# Mutating a nanobody against a SufE family protein

Our target is a SufE family protein from Ferrovibrio.

Target sequence: MSEADIRAVQDEIIEDFGTFDDWMDRYRFLIDLGRGLPPYPDELRTDDWRVKGCINRAWLHGEARDGRVYYQASSESEIVAGLIALLLKVYSGRTPQEIVDTPPEFLQKIGVWENITSNRINGLNGMIALIQAVAKAELKAA

Starting nanobody, numbered sequentially along the chain: DVQLQESGGGLVQAGGSLRLSCAASGSFDDYSVVGWWRQAPGKEREFVARILKGTDTRLADSVKGRFTISIDSAENTLALQMNRLKPEDTAVYYCFALGLEKYWGQGTQVTVSS

This is the structural model for those sequences.
């Protein structure tokens, strides 16, 4: 039996962020989430998995197993690491079709795009693009 | 995984007070956010109050000035002091703890009579 619907997980994140008064509180929460990311494997710190278009170093690896895609990721930016934790909560363990069909609308609704630096925006967009690319590649391979 | 258990609900006349408590099987310090939501019959759940680790408390506008949220780290309990209760405060009150995952208690009924 599958976990909560991928859209429902985004709605829950939106609801949780609605309990914060300002972006300082949201940043503190994101930093705390990012500190909980599992260590990224050193052997996967390769150019193939490097997030492109940002100054800070970041990696995302995706692997298909049993019809689902699983992700690992890291970033030197504490804020981006927190956003990665949320992205992985939404996307990791989903079917490729679920991932491709579901853009990360929660990011807009919690105000991310208006409240982070351009370098963090570039890093975040690069992460999203890589998440989608892995899922799209799995759909073509099927 | 944490197990959360609310207590202190009941029936009270308008203008009265109640104090809700929430006990946890693990430390509240392990969670970024702890707090309370409520749900009245036939309505969507509603935010009541929360504590963000290392910051001030927040209460919903509808309860600001009447409710106080606090945590006793020594007793590992989360409390909601509810004063000047109104019939509109009638609901099941749920304790929650939030990190990457969110955990809910079973709920405790609060009924405020006219």
């Amino acid at each position: 039996m599958s976990e909560a619907d991928i859209r429902a997980v985004q709605d829950e994140i939106i609801e949780d962020f609605g309990t914060f008064d300002d972006w300082m509180d949201r940043y503190r929460f994101l930093i705390d989430l990012g500190r909980g990311l599992p260590p990224y494997p050193d052997e996967l710190r390769t150019d193939d998995w490097r997030v492109k278009g940002c100054i800070n170093r970041a990696w995302l690896h995706g692997e298909a197993r049993d019809g689902r895609v699983y992700y690992q990721a890291s970033s030197e930016s504490e804020i981006v690491a927190g956003l990665i934790a949320l992205l992985l909560k939404v996307y990791s363990g989903r079917t490729p079709q679920e991932i491709v069909d579901t853009p990360p609308e929660f990011l807009q609704k919690i105000g991310v795009w208006e409240n982070i630096t351009s370098n963090r925006i570039n890093g975040l967009n690069g992460m999203i693009a890589l998440i989608q690319a892995v899922a799209k590649a799995e759909l073509k391979a099927a | 995984d944490v197990q959360l258990q609310e207590s202190g609900g009941g029936l009270v006349q308008a203008g009265g007070s109640l104090r809700l408590s929430c006990a946890a099987s693990g430390s509240f310090d392990d969670y970024s956010v702890v707090g309370w939501w409520r749900q009245a019959p036939g309505k969507e759940r509603e935010f009541v109050a929360r504590i963000l680790k290392g910051t001030d408390t927040r209460l919903a506008d509808s309860v600001k000035g009447r409710f106080t949220i606090s945590i006793d780290s020594a007793e590992n309990t989360l409390a909601l002091q509810m004063n000047r209760l109104k019939p509109e405060d009638t609901a099941v009150y749920y304790c929650f703890a939030l990190g990457l995952e969110k955990y809910w208690g079973q709920g405790t009924q609060v009924t405020v009579s006219s």

Every structure and every effect on binding that I describe is a computational prediction, with no measurement behind it.

## 1. Leu98Ile

We begin in the binder's CDR3, where Leu98Ile is a predicted loss for binding. Isoleucine rests against the target's Asp16 and Phe29, just as leucine does. But the binder's nearby Leu100 leaves target Ala85 and Lys89 for Gly36, so branching closer to the backbone may disturb the loop. We keep leucine.

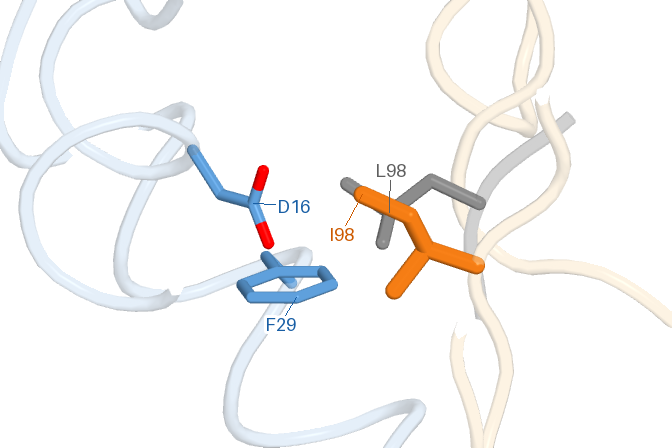
Leu98Ile beside target Asp16 and Phe29, with the old side chain gray, the new one orange and target residues blue. The close-ups each come from a single predicted structure, whose polar contacts are dashed; the text goes by what most predictions agree on, which may be fewer bonds.

## 2. Gly99Glu

With Gly99Glu, next door, the modelled association seems to deteriorate sharply. Either residue only grazes target Phe29 and Leu33. Further along, binder Glu101 gains a salt bridge to target Lys89, while binder Lys102 loses its bridges to target Glu12 and Glu15. Perhaps the loop needs glycine's flexibility, and glycine stays.

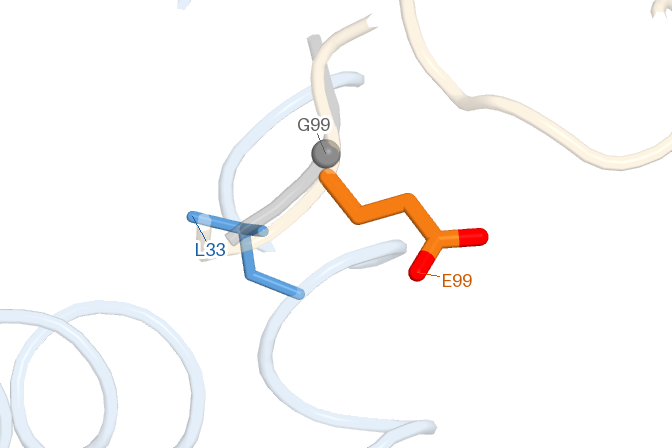
Gly99Glu beside target Leu33.

## 3. Leu100Val

For this binder, Leu100Val in CDR3 is predicted to hinder binding. Leucine nestles against target Leu33, Ala85 and Lys89. Valine retains only the hydrogen bond from its backbone to Lys89, presumably because its side chain is too short to reach that surface. We leave this mutant behind.

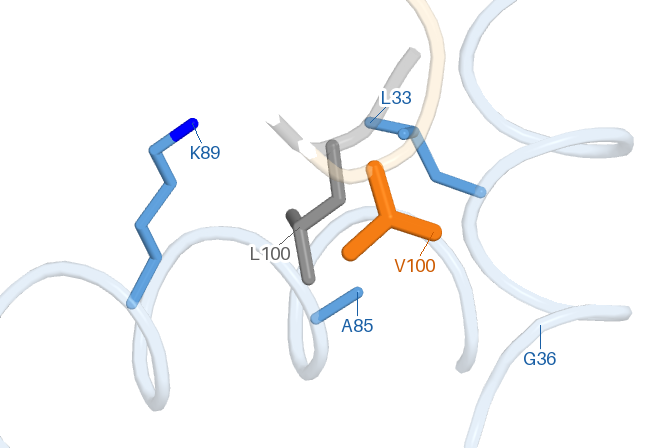
Leu100Val with target Leu33, Gly36, Ala85 and Lys89.

## 4. Lys53Glu

Moving to CDR2, Lys53Glu renders the binder far less potent in predicted binding. Lysine only brushes the target's Asp32, and the mutant cannot be placed reliably, so we have no new contacts to read. Repulsion between glutamate and that aspartate is a reasonable guess. The parent sequence stands.

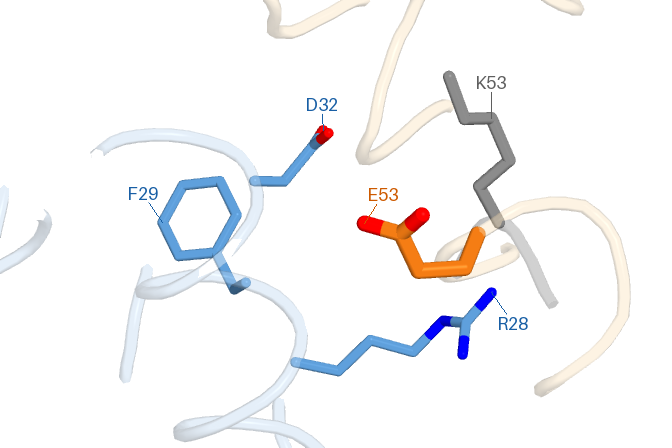
Lys53Glu laid onto the parent's pose, with target Arg28, Phe29 and Asp32.

## 5. Arg50Thr

Next comes the binder carrying Arg50Thr in CDR2, which underperforms the parent sequence in computed binding. Arginine donates a hydrogen bond to the backbone of target Thr19 and pairs with target Asp25. Threonine makes no lasting contact, and binder Leu52 also loses touch with target Phe20. Arginine's long reach and polar tip appear to matter, and we retain it.

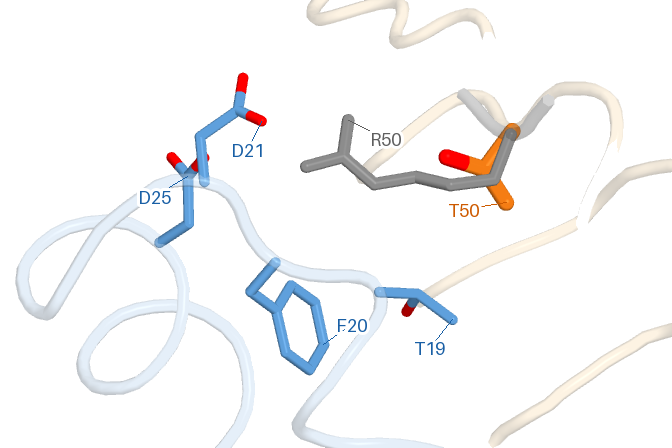
Arg50Thr with target Thr19, Phe20, Asp21 and Asp25.

## 6. Ser32Tyr

With Ser32Tyr in CDR1, we expect a looser binder than the parent sequence. The ring adds contact with target Phe20, but serine's hydrogen bond to target Asp32 disappears. Other contacts shift too: binder Val33 leaves target Phe29, and binder Arg50 trades target Asp25 for Asp21. The missing hydrogen bond may be part of the cost. Serine stays.

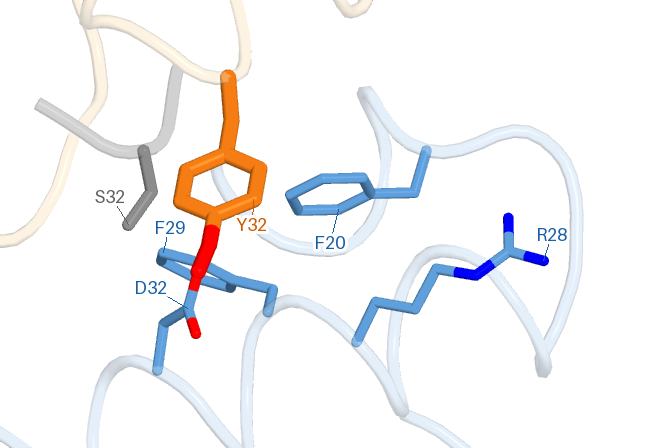
Ser32Tyr with target Phe20, Arg28, Phe29 and Asp32.

## 7. Leu52Phe

Back in CDR2, Leu52Phe is a predicted gain for binding. Leucine lies against target Phe20 and Asp25, whereas phenylalanine meets Phe20, Arg28 and Phe29. Why might that help? A broad aromatic ring is a natural partner for two other rings, and it can also lie along an arginine side chain. This mutant becomes our parent sequence.

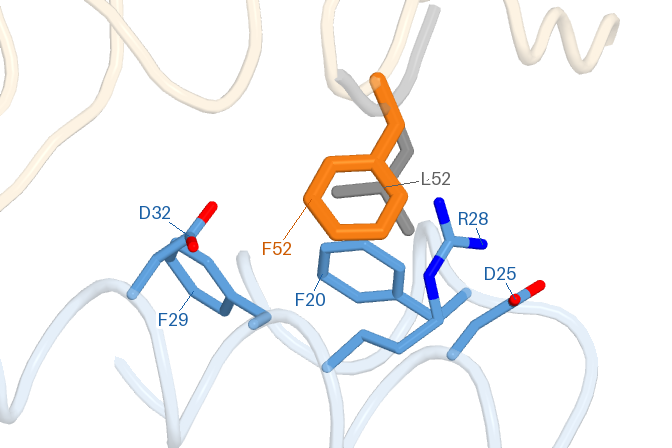
Leu52Phe with target Phe20, Asp25, Arg28, Phe29 and Asp32.

## 8. Leu100Trp

With Leu100Trp, the computed association seems to deteriorate. In the current parent, this CDR3 leucine touches target Ala85, and its backbone hydrogen-bonds to target Lys89. Tryptophan preserves both interactions and also reaches target Gly36 and Leu37. So the contacts alone don't explain the result, although the bulky ring may fit awkwardly. We stay with leucine.

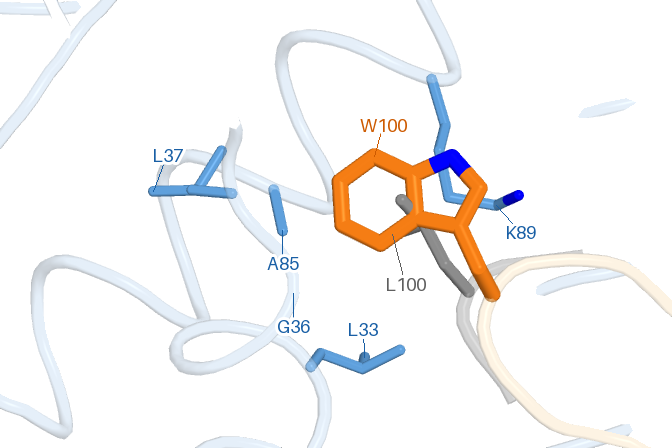
Leu100Trp with target Leu33, Gly36, Leu37, Ala85 and Lys89.

## 9. Asp56Tyr

Asp56Tyr, in CDR2, hinders predicted binding. The aspartate has mixed company on the target: it forms a salt bridge with Arg28 but sits near the negative Asp25. Tyrosine removes both the attraction and the repulsion, and simply leans on Arg28. Elsewhere, binder Phe52 picks up target Asp25 and binder Leu100 picks up target Leu33. Possibly a large ring with no polar partner suits this charged spot poorly. We set it aside.

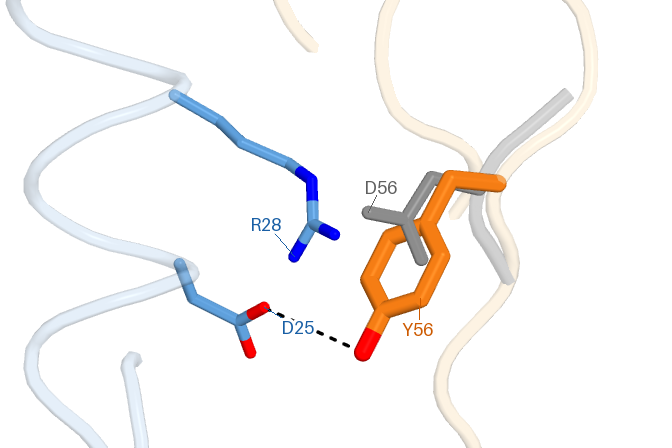
Asp56Tyr with target Asp25 and Arg28, the parent laid onto the mutant's pose.

## 10. Leu100Ala

Leu100Ala renders the binder less potent in modelled binding. The backbone hydrogen bond to target Lys89 survives, but a methyl group no longer reaches target Ala85. Put this beside valine and tryptophan, and leucine looks like the best match in size and shape among those tried. It remains in the parent sequence.

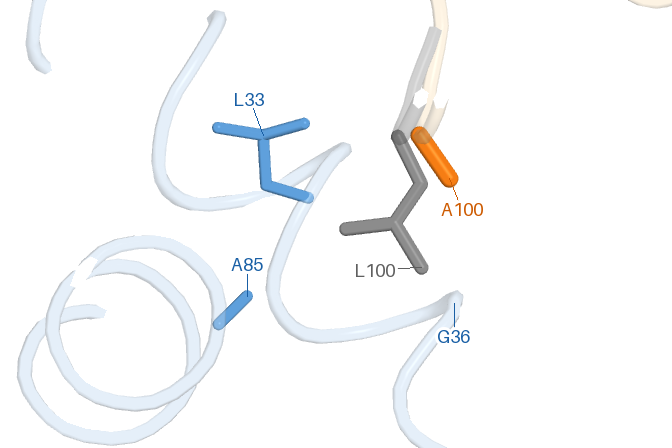
Leu100Ala with target Leu33, Gly36 and Ala85.

## 11. Phe52Glu

Now take the binder carrying Phe52Glu, which falls far short of the parent sequence in predicted binding. We remove the CDR2 ring that sits among target Phe20, Arg28 and Phe29, and no dependable bound arrangement emerges. My inference is that a carboxylate is costly to bury beside aromatic rings, even with an arginine nearby. We keep phenylalanine.

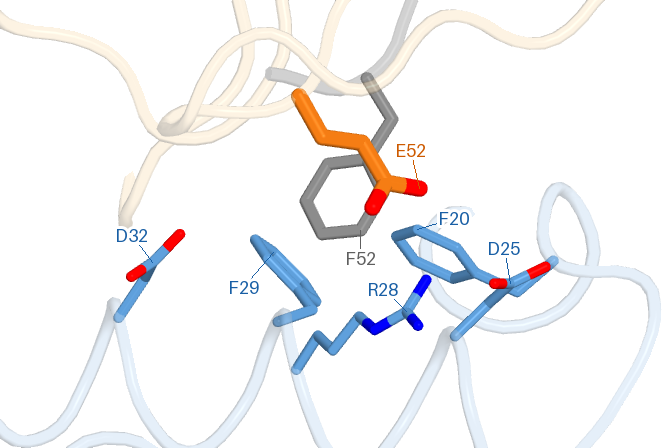
Phe52Glu with target Phe20, Asp25, Arg28, Phe29 and Asp32.

## 12. Asp56Asn

With Asp56Asn, we expect a tighter binder than the parent sequence. Asparagine gives up the salt bridge to target Arg28, but the close approach of like charges at target Asp25 becomes a hydrogen bond. Recall that tyrosine also removes the charge. The difference, plausibly, is that this amide keeps aspartate's size and gives the target's acid a donor. We carry Asn56 forward alongside Phe52.

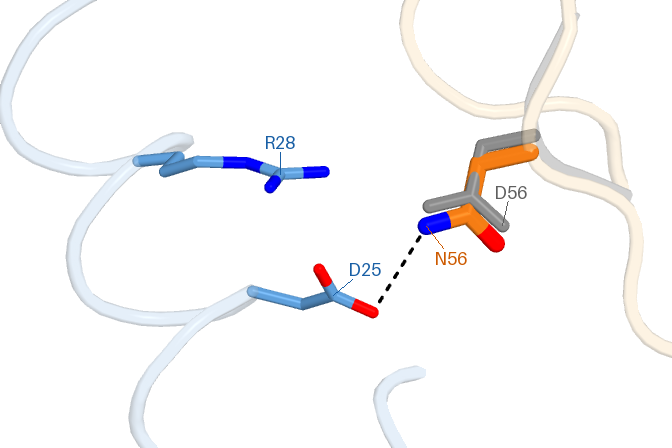
Asp56Asn with target Asp25 and Arg28.

## 13. Ser32Thr

Ser32Thr, in CDR1, is a large predicted loss for binding. Threonine touches target Phe29 and Asp32, yet despite having a hydroxyl, it loses serine's hydrogen bond to Asp32. A new salt bridge from binder Lys102 to target Glu12 does not compensate. Tyrosine loses the same hydrogen bond, which suggests that it matters, though the contacts don't tell us why this drop is so steep. Serine stays again.

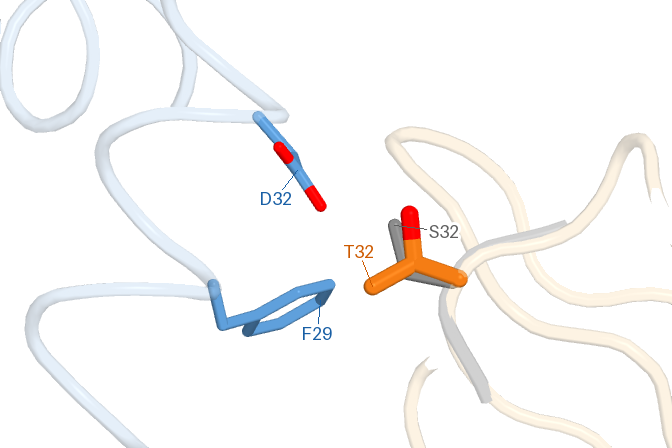
Ser32Thr with target Phe29 and Asp32.

## 14. Lys53Arg

For this binder, Lys53Arg in CDR2 is predicted to help binding. In the current parent, lysine already forms a salt bridge with target Asp32. Arginine keeps that bridge, lies against target Arg28 and hydrogen-bonds to its backbone. Binder Lys102 also gains a bridge to target Glu12. These additions apparently outweigh bringing a positive charge near target Arg28 and Arg35, perhaps because the guanidinium group can serve several acceptors at once. Arg53 joins the parent sequence.

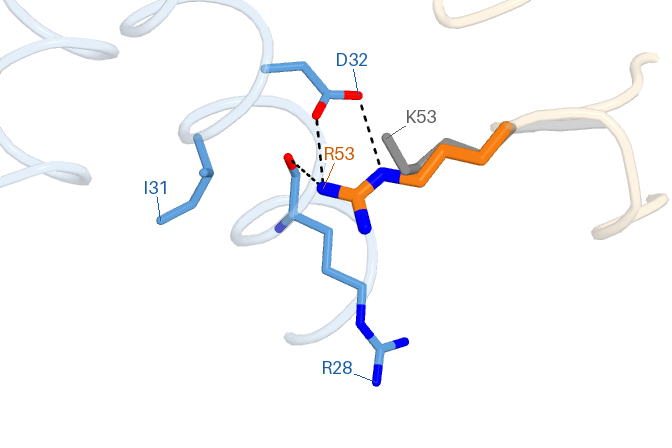
Lys53Arg with target Arg28, Ile31 and Asp32.

## 15. Arg50Tyr

Consider the binder carrying Arg50Tyr, which greatly underperforms the parent sequence in computed binding. Tyrosine touches target Thr19 and Phe20 and hydrogen-bonds to Asp25, but, like threonine at this position, it loses the bond to the Thr19 backbone. Contacts rearrange widely: binder Val33 and Leu98 gain target Phe20, while the framework's Trp37 and Arg45 both let go of target Glu15. Arg50 may therefore help to seat the whole binder, and we keep it.

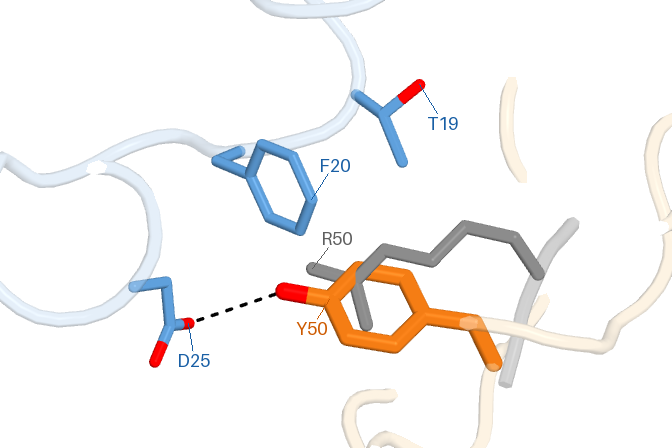
Arg50Tyr with target Thr19, Phe20 and Asp25.

## What this target wants from a binder

Our best design combines Leu52Phe, Lys53Arg and Asp56Asn, all in CDR2. It is predicted to bind far better than the starting nanobody, and its interface is modelled with confidence.

Final sequence: DVQLQESGGGLVQAGGSLRLSCAASGSFDDYSVVGWWRQAPGKEREFVARIFRGTNTRLADSVKGRFTISIDSAENTLALQMNRLKPEDTAVYYCFALGLEKYWGQGTQVTVSS

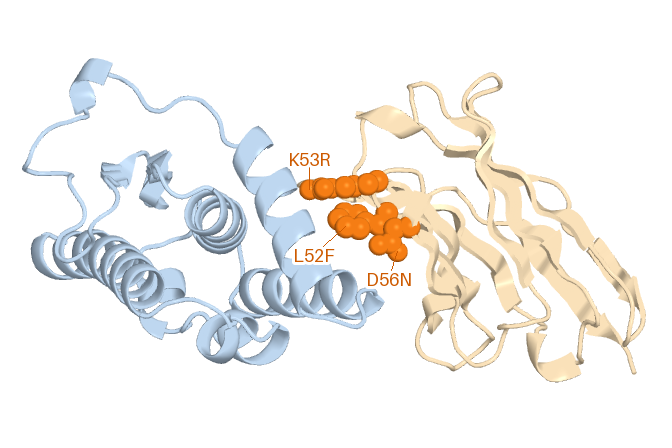
The whole final complex, with the target pale blue, the binder pale orange and the side chains that differ from the start as orange spheres.

So what do the predictions favor? In the binder's CDR2, they favor an aromatic ring at 52 against target Phe20 and Phe29, surrounded by hydrogen-bond donors. That means arginine at 50 for the target's Thr19 backbone, arginine at 53 for its Asp32 and the Arg28 backbone, and asparagine at 56 for its Asp25. In CDR1, they favor a small serine at 32, bonded to target Asp32. In CDR3, they prefer leucines at 98 and 100 with glycine between them.

Other binder residues support the modelled interface but go untested here. Arg45, Arg58 and Lys102 pair with the target's acidic side chains, and Glu101 with its Lys89, while Val33, Trp37 and Phe47 supply packing.

As for what to avoid, the predictions argue against glutamate at binder positions 52, 53 and 99, larger residues at 32, tyrosine at 56, and replacements at 50 that sacrifice the backbone hydrogen bond. They also discourage reshaping Leu98 or resizing Leu100. Extra contact alone is not enough: the favored side chains fit the available space and preserve the key hydrogen bonds.